Mutating a minibinder against Streptomyces chorismate mutase

The binder covers a mostly helical surface of chorismate mutase from Streptomyces. Leucines and valines form a hydrophobic patch there, with asparagines and charged side chains alongside and an arginine-bearing loop at one edge.

Target sequence: MRLPESSGGTSRSQDRLAEIDARIVQLIRQRIEEEHLLADARRAAGLPRTDLSRENETVRYYDQELKTCGANLALLLLVMR

Starting binder, 88 residues: LSNLSPKELKKVLKGLSKLNAELNIIRIDDALEDASEEKIKKLESAKRKIEKITSDVLKALDDEDDKDKMEELSDSYREEVYDIVDNV

The predicted pose of the binder on its target:
Amino acid sequence: MRLPESSGGTSRSQDRLAEIDARIVQLIRQRIEEEHLLADARRAAGLPRTDLSRENETVRYYDQELKTCGANLALLLLVMR
Amino acid sequence: LSNLSPKELKKVLKGLSKLNAELNIIRIDDALEDASEEKIKKLESAKRKIEKITSDVLKALDDEDDKDKMEELSDSYREEVYDIVDNV
Repeated sequence: MRLPESSGGTSRSQDRLAEIDARIVQLIRQRIEEEHLLADARRAAGLPRTDLSRENETVRYYDQELKTCGANLALLLLVMR
Repeated sequence: LSNLSPKELKKVLKGLSKLNAELNIIRIDDALEDASEEKIKKLESAKRKIEKITSDVLKALDDEDDKDKMEELSDSYREEVYDIVDNV
């Protein structure tokens, strides 16, 4: 008796990717919340809400860790705020 | 990206450079909303510089056939953008 090729392996891998994607979305939402809190704290202190040099540290980090597309990913995160 | 032909890599790097410029201009426009008069001048100058070096890198990529040199151009472009934005 031949057992069918298990689709459970692909389905389980798809389930793990979906779980990872949900965690990524959750962290992005949390990052947006933290950005808003930082902007509010800066405004209360009389500072500009953005600090482009500090944001560049983030962009450089993603560039270093995620290769060619990492910089653009970080830039998208920054503009989404 | 290592498995792309030179023609394919050129298209991708040009697209990534254009997107990088557009997103940085959005960041600068956000900073302009509450910038001092002195900062406004620096931010507007940064936008012009970004547009200039973006045009330059797109032309340089068009003229380049070596994948390693294309990646060097792209890397150098991102460093130039970082420097422009850091100096505002």

The binder's first helix runs across target Asn72, Leu75, Leu76, Val79 and Leu52 to the loop at Arg49. Its third helix meets target Asn56, Val59, Arg60 and Asp63. All structures and effects on binding here are computed estimates, not measurements. Each candidate mutates the current lead, the best binder design so far.

Ile26Thr changes a first-helix residue that rests against target Val79. It leaves the design a far weaker binder in the prediction, and no reliable placement on the target emerges. Threonine keeps the branched shape but is smaller and carries a hydroxyl, so lost hydrophobic packing is a plausible cause.

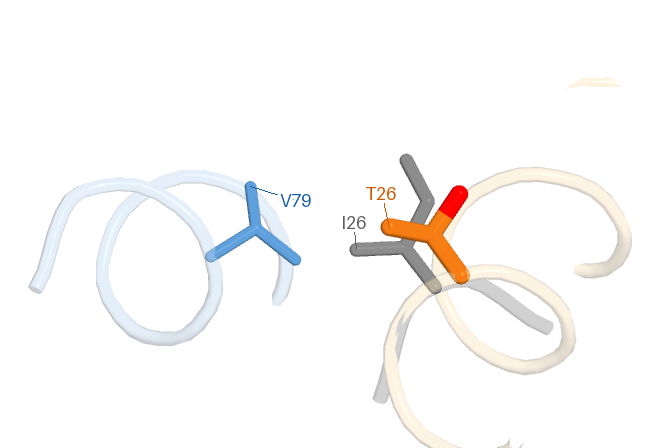
Ile26Thr overlaid on the lead's pose beside target Val79, with the old side chain gray, the new one orange and target residues blue. Each close-up shows one of several predicted models, with close polar atoms joined by dashes; the text follows the consensus of the predictions, so the two can differ.

Asp83Gly removes a third-helix side chain that only grazes target Arg60. With it installed, the binder is expected to be about equivalent, and the lead stands. Glycine makes no lasting target contact, which suggests that the aspartate contributes little in this design.

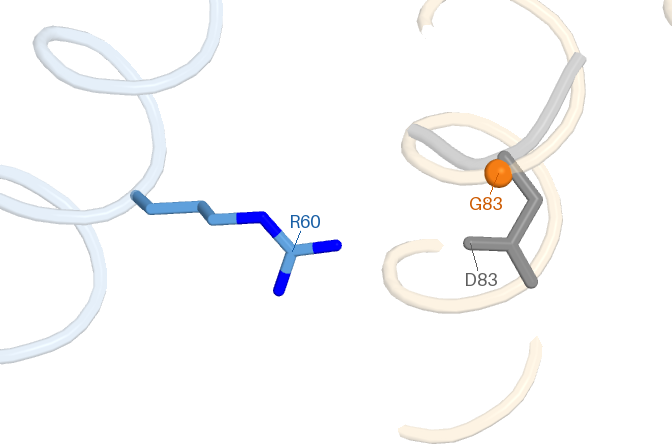
Asp83Gly beside target Arg60.

Leu16Phe enlarges a first-helix residue that lies against target Cys69 and has a backbone hydrogen bond with target Asn72. It seems to hurt predicted binding badly. The resulting complex is too uncertain to read contacts from, but the rigid ring may not fit where leucine does.

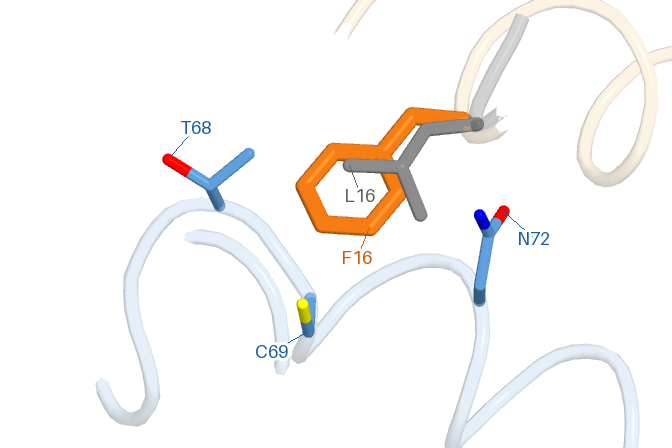
Leu16Phe overlaid on the lead's pose, with target Thr68, Cys69 and Asn72.

Glu79Gln and Tyr82Leu come together on the third helix. The glutamate forms a salt bridge with target Arg60, while the tyrosine lies across target Val59 and Arg60 and hydrogen bonds to target Asp63. This candidate shows a gain in predicted affinity and becomes the current lead. Leu82 keeps the packing and a backbone hydrogen bond with target Asn56, and Gln79 now bonds to target Asp63. The pair may divide the tyrosine's nonpolar and polar jobs, though neither mutation can be credited alone.

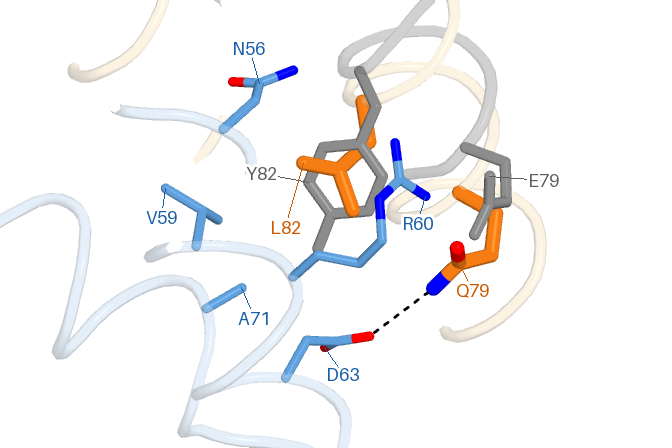
Tyr82Leu and Glu79Gln with target Asn56, Val59, Arg60, Asp63 and Ala71.

Ile26Ser replaces an isoleucine that, in this lead, only brushes target Val79. Modelled binding is far worse than that of the current lead. Serine holds no target contact, binder Arg27 comes away from target Leu75, and binder Asp30 loses a salt bridge to target Arg49. Taken with the threonine result, this suggests that hydrophobic bulk here helps seat the surrounding helix.

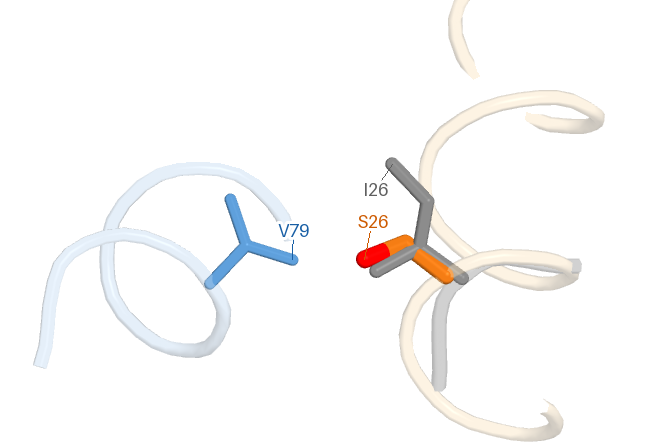
Ile26Ser beside target Val79.

Leu23Phe and Arg78Ala alter both contacting helices. The leucine sits on target Leu75 and Leu76, and the arginine pairs with target Asp63. Of lead and candidate, the better predicted binder is the lead, by a wide margin. The candidate has no dependable bound arrangement. Crowding by the ring, loss of the salt bridge, or both could be responsible.

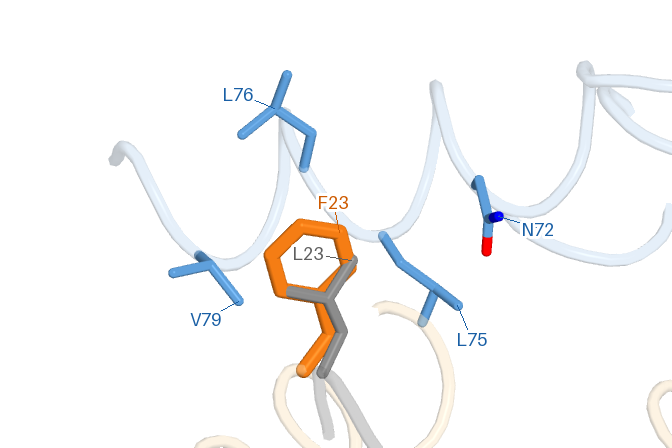
Leu23Phe with target Asn72, Leu75, Leu76 and Val79.

Val88Leu lengthens the binder's C-terminal residue, which just reaches target Leu52. It leaves the design a weaker predicted binder. Leu88 now presses against target Leu52, but binder Val85 loses its own contact there, so the new packing may displace a more useful interaction.

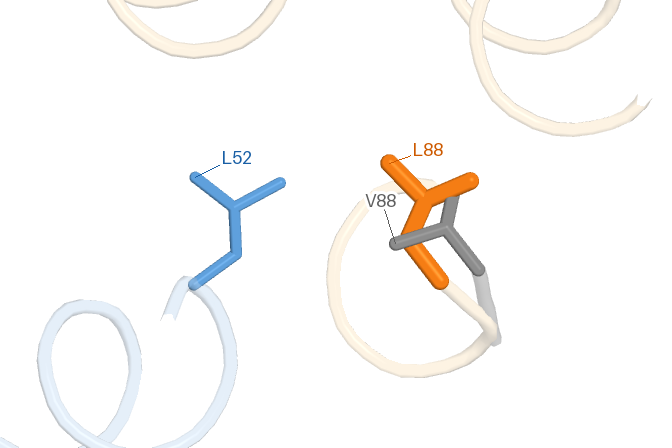
Val88Leu beside target Leu52.

Asp30Arg reverses the charge of a first-helix residue that holds target Arg49 through a salt bridge and a backbone hydrogen bond. With it installed, the binder is predicted to be superior, and it becomes the current lead. Arg30 lies against target Val79 and bonds to its backbone, despite the like charge of target Arg81 nearby. Binder Asp34 gains contact with target Pro48, while binder Arg27 leaves target Leu75. The benefit could come from the new contacts or from removing aspartate, which is a poor helix former.

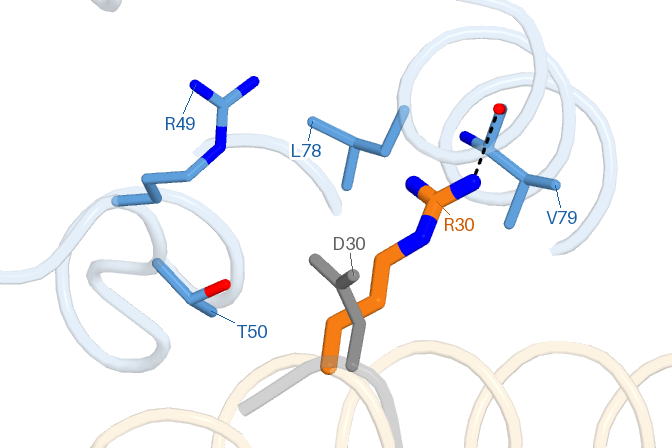
Asp30Arg with target Arg49, Thr50, Leu78 and Val79.

Leu32Ile and Val85Ile are both conservative mutations. The leucine has no stable target contact, and the valine, on the third helix, touches target Leu52 and Asn56. Together they seem to help modelled binding, and both are carried forward. Ile85 keeps the contact with target Leu52, while binder Leu82 now packs against target Asn56. A snugger third helix is a possible reason, but the two mutations are not tested apart.

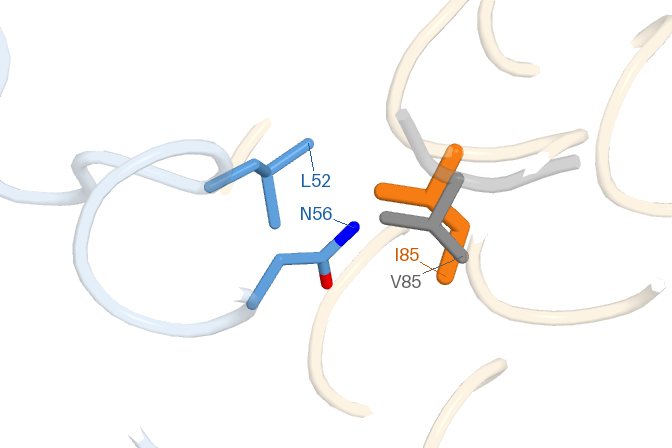
Val85Ile with target Leu52 and Asn56.

Glu51Lys and Glu80Lys reverse charges on the second and third helices, at sites that do not engage the target. Computed affinity is essentially unchanged, and neither is kept. The lysines also stay clear of the target. Binder Glu33 gains a salt bridge with target Arg49, while binder Asp75 approaches the like-charged target Asp63, effects that may offset each other.

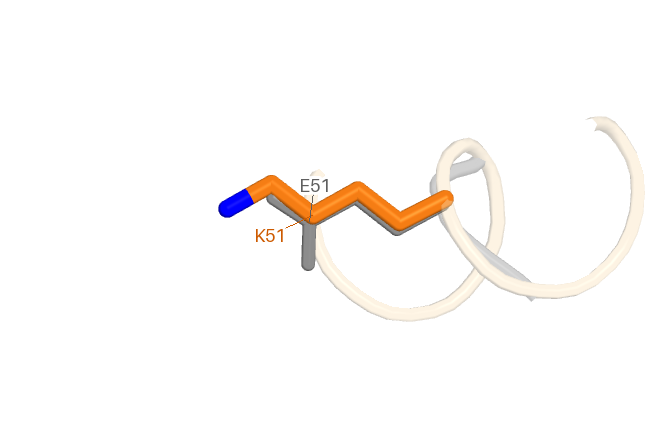
Glu51Lys, with no target residue near enough to draw.

Leu23Arg puts a charge where leucine nestles among target Leu75, Leu76 and Val79. Predicted binding is worse than that of the current lead. Arginine keeps those contacts and adds a hydrogen bond to the backbone of target Asn72, while binder Asn20 switches to a backbone bond with that residue. The cost of holding a charge against a hydrophobic patch probably outweighs the added bond.

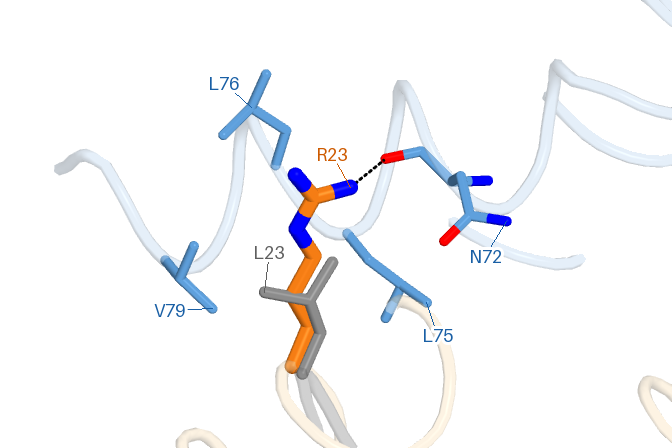
Leu23Arg with target Asn72, Leu75, Leu76 and Val79.

Glu51Lys returns alongside Asp63Glu, both on the binder's second helix and neither at a site of steady target contact. Between lead and candidate, the prediction favors neither, so the lead stays. The new side chains remain off the interface, which likely explains the tolerance.

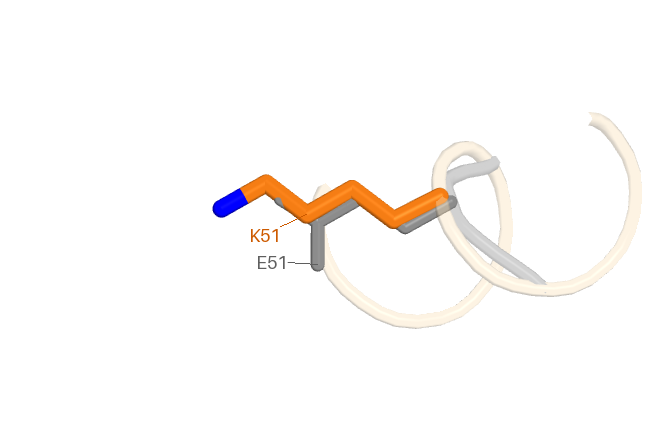
Glu51Lys in this candidate, with no target residue in drawing range.

Asp34Val and Arg78His replace two charged residues. The aspartate touches target Pro48 and bonds to the backbone of target Arg49, and the arginine forms a salt bridge with target Asp63. The pair leaves a far weaker binder in the model. Val34 only skims target Arg49 and Thr50, and His78 makes no lasting contact. Binder Arg30 also loses a bond to the backbone of target Leu78, and binder Ala31 comes off target Thr50. Losing polar anchors on both helices is the likely cause, with each mutation's share unknown.

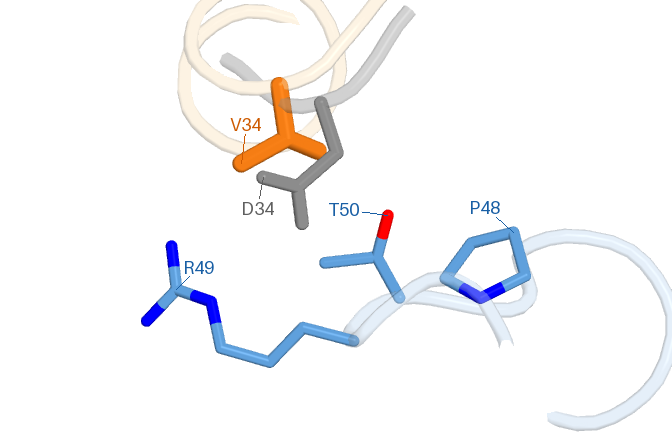
Asp34Val with target Pro48, Arg49 and Thr50.

Arg30Pro removes the side chain that rests on target Val79 and bonds to the backbones of target Leu78 and Val79. With proline installed, the binder is predicted to be about equivalent, and the lead keeps arginine. Pro30 merely grazes target Arg49 and Thr50. Binder Arg27 regains target Leu75 but loses its bond to the backbone of target Leu52, binder Glu33 pairs with target Arg49, and binder Leu23 slips off target Val79. These shifts may balance. Since proline also suits helices poorly, the earlier gain may owe more to shedding the negative charge than to helix stability or arginine's contacts.

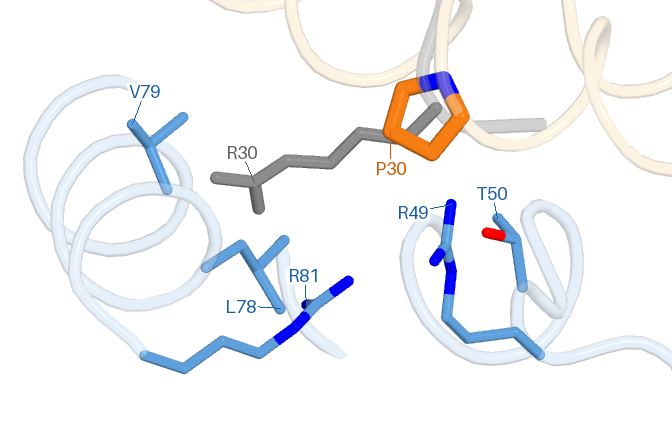
Arg30Pro with target Arg49, Thr50, Leu78, Val79 and Arg81.

Glu72Ala trims a third-helix residue with no persistent target contact. It seems neutral for predicted binding and is not adopted. Alanine makes no contact either, and it generally sits comfortably in a helix.

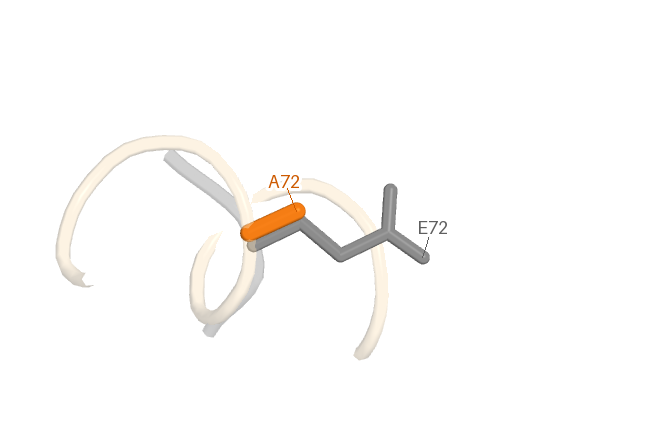
Glu72Ala, with no target residue close enough to show.

Asp63Glu and Tyr77His change binder residues on the second and third helices, neither of which engages the target. The candidate shows a loss in computed affinity. The new residues also stay off the target, although binder Asp75 moves near the like-charged target Asp63. That approach also occurs in a neutral candidate, so the contacts do not explain the loss. Because Asp63Glu is tolerated in another pairing, one untested possibility is that Tyr77 supports the binder's fold.

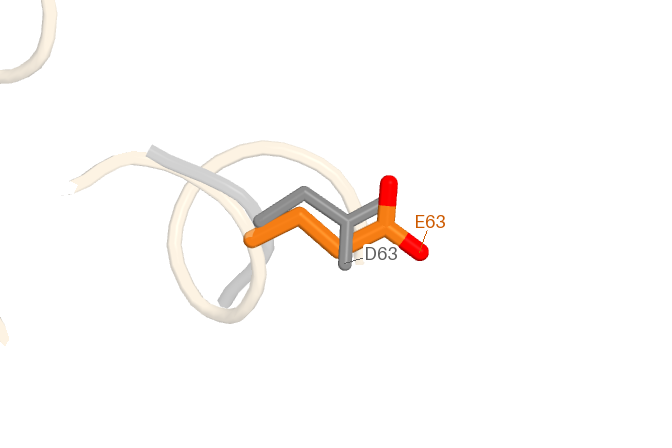
Binder Asp63Glu, with no target residue near enough to appear.

Leu13Phe enlarges a first-helix residue in glancing contact with target Thr68. Predicted binding is on par with that of the current lead, which stands. The ring settles against target Thr68, but added contact at this edge apparently counts for little.

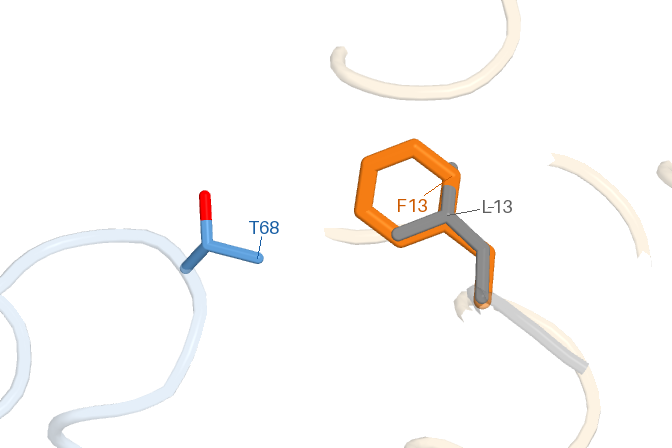
Leu13Phe beside target Thr68.

Leu19Phe puts a ring where leucine lightly touches target Asn72. Neither candidate nor lead is clearly the better predicted binder, and the lead is retained. Phe19 lies against target Leu76, suggesting that there is room for a ring here but little reward.

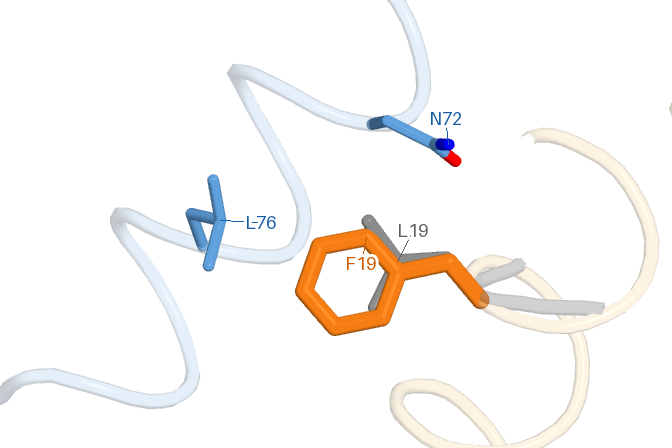
Leu19Phe with target Asn72 and Leu76.

The best design overall carries Asp30Arg, Leu32Ile, Glu79Gln, Tyr82Leu and Val85Ile. It is predicted to bind far better than the starting design, with a confidently modelled interface.

Final binder: LSNLSPKELKKVLKGLSKLNAELNIIRIDRAIEDASEEKIKKLESAKRKIEKITSDVLKALDDEDDKDKMEELSDSYRQEVLDIIDNV

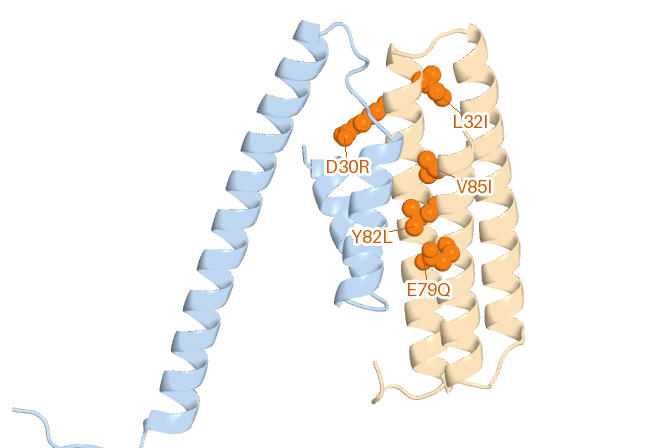
The whole final complex, with the target pale blue, the binder pale orange and side chains that differ from the start as orange spheres.

Against this target, the predictions favor aliphatic side chains along the binder's first helix: Leu16 near target Asn72, Leu23 on target Leu75, Leu76 and Val79, and Ile26 beside target Val79. Polar contacts accompany them, with binder Arg27 reaching target Glu55 and Asn56, and binder Asp34 holding the target's Arg49 loop. At position 30, arginine fares better than aspartate, and proline does about as well as arginine.

On the third helix, the predictions favor Leu82 over target Val59 and Arg60, Ile85 on target Leu52, and Arg78 and Gln79 as polar partners for target Asp63, although all of that evidence comes from paired mutations. They argue against small polar residues at binder position 26, phenylalanine at 16, arginine at 23 and leucine at 88. They also disfavor both pairs that remove Arg78, and Asp63Glu combined with Tyr77His. Charge changes away from the interface and rings at 13 or 19 bring no clear predicted gain.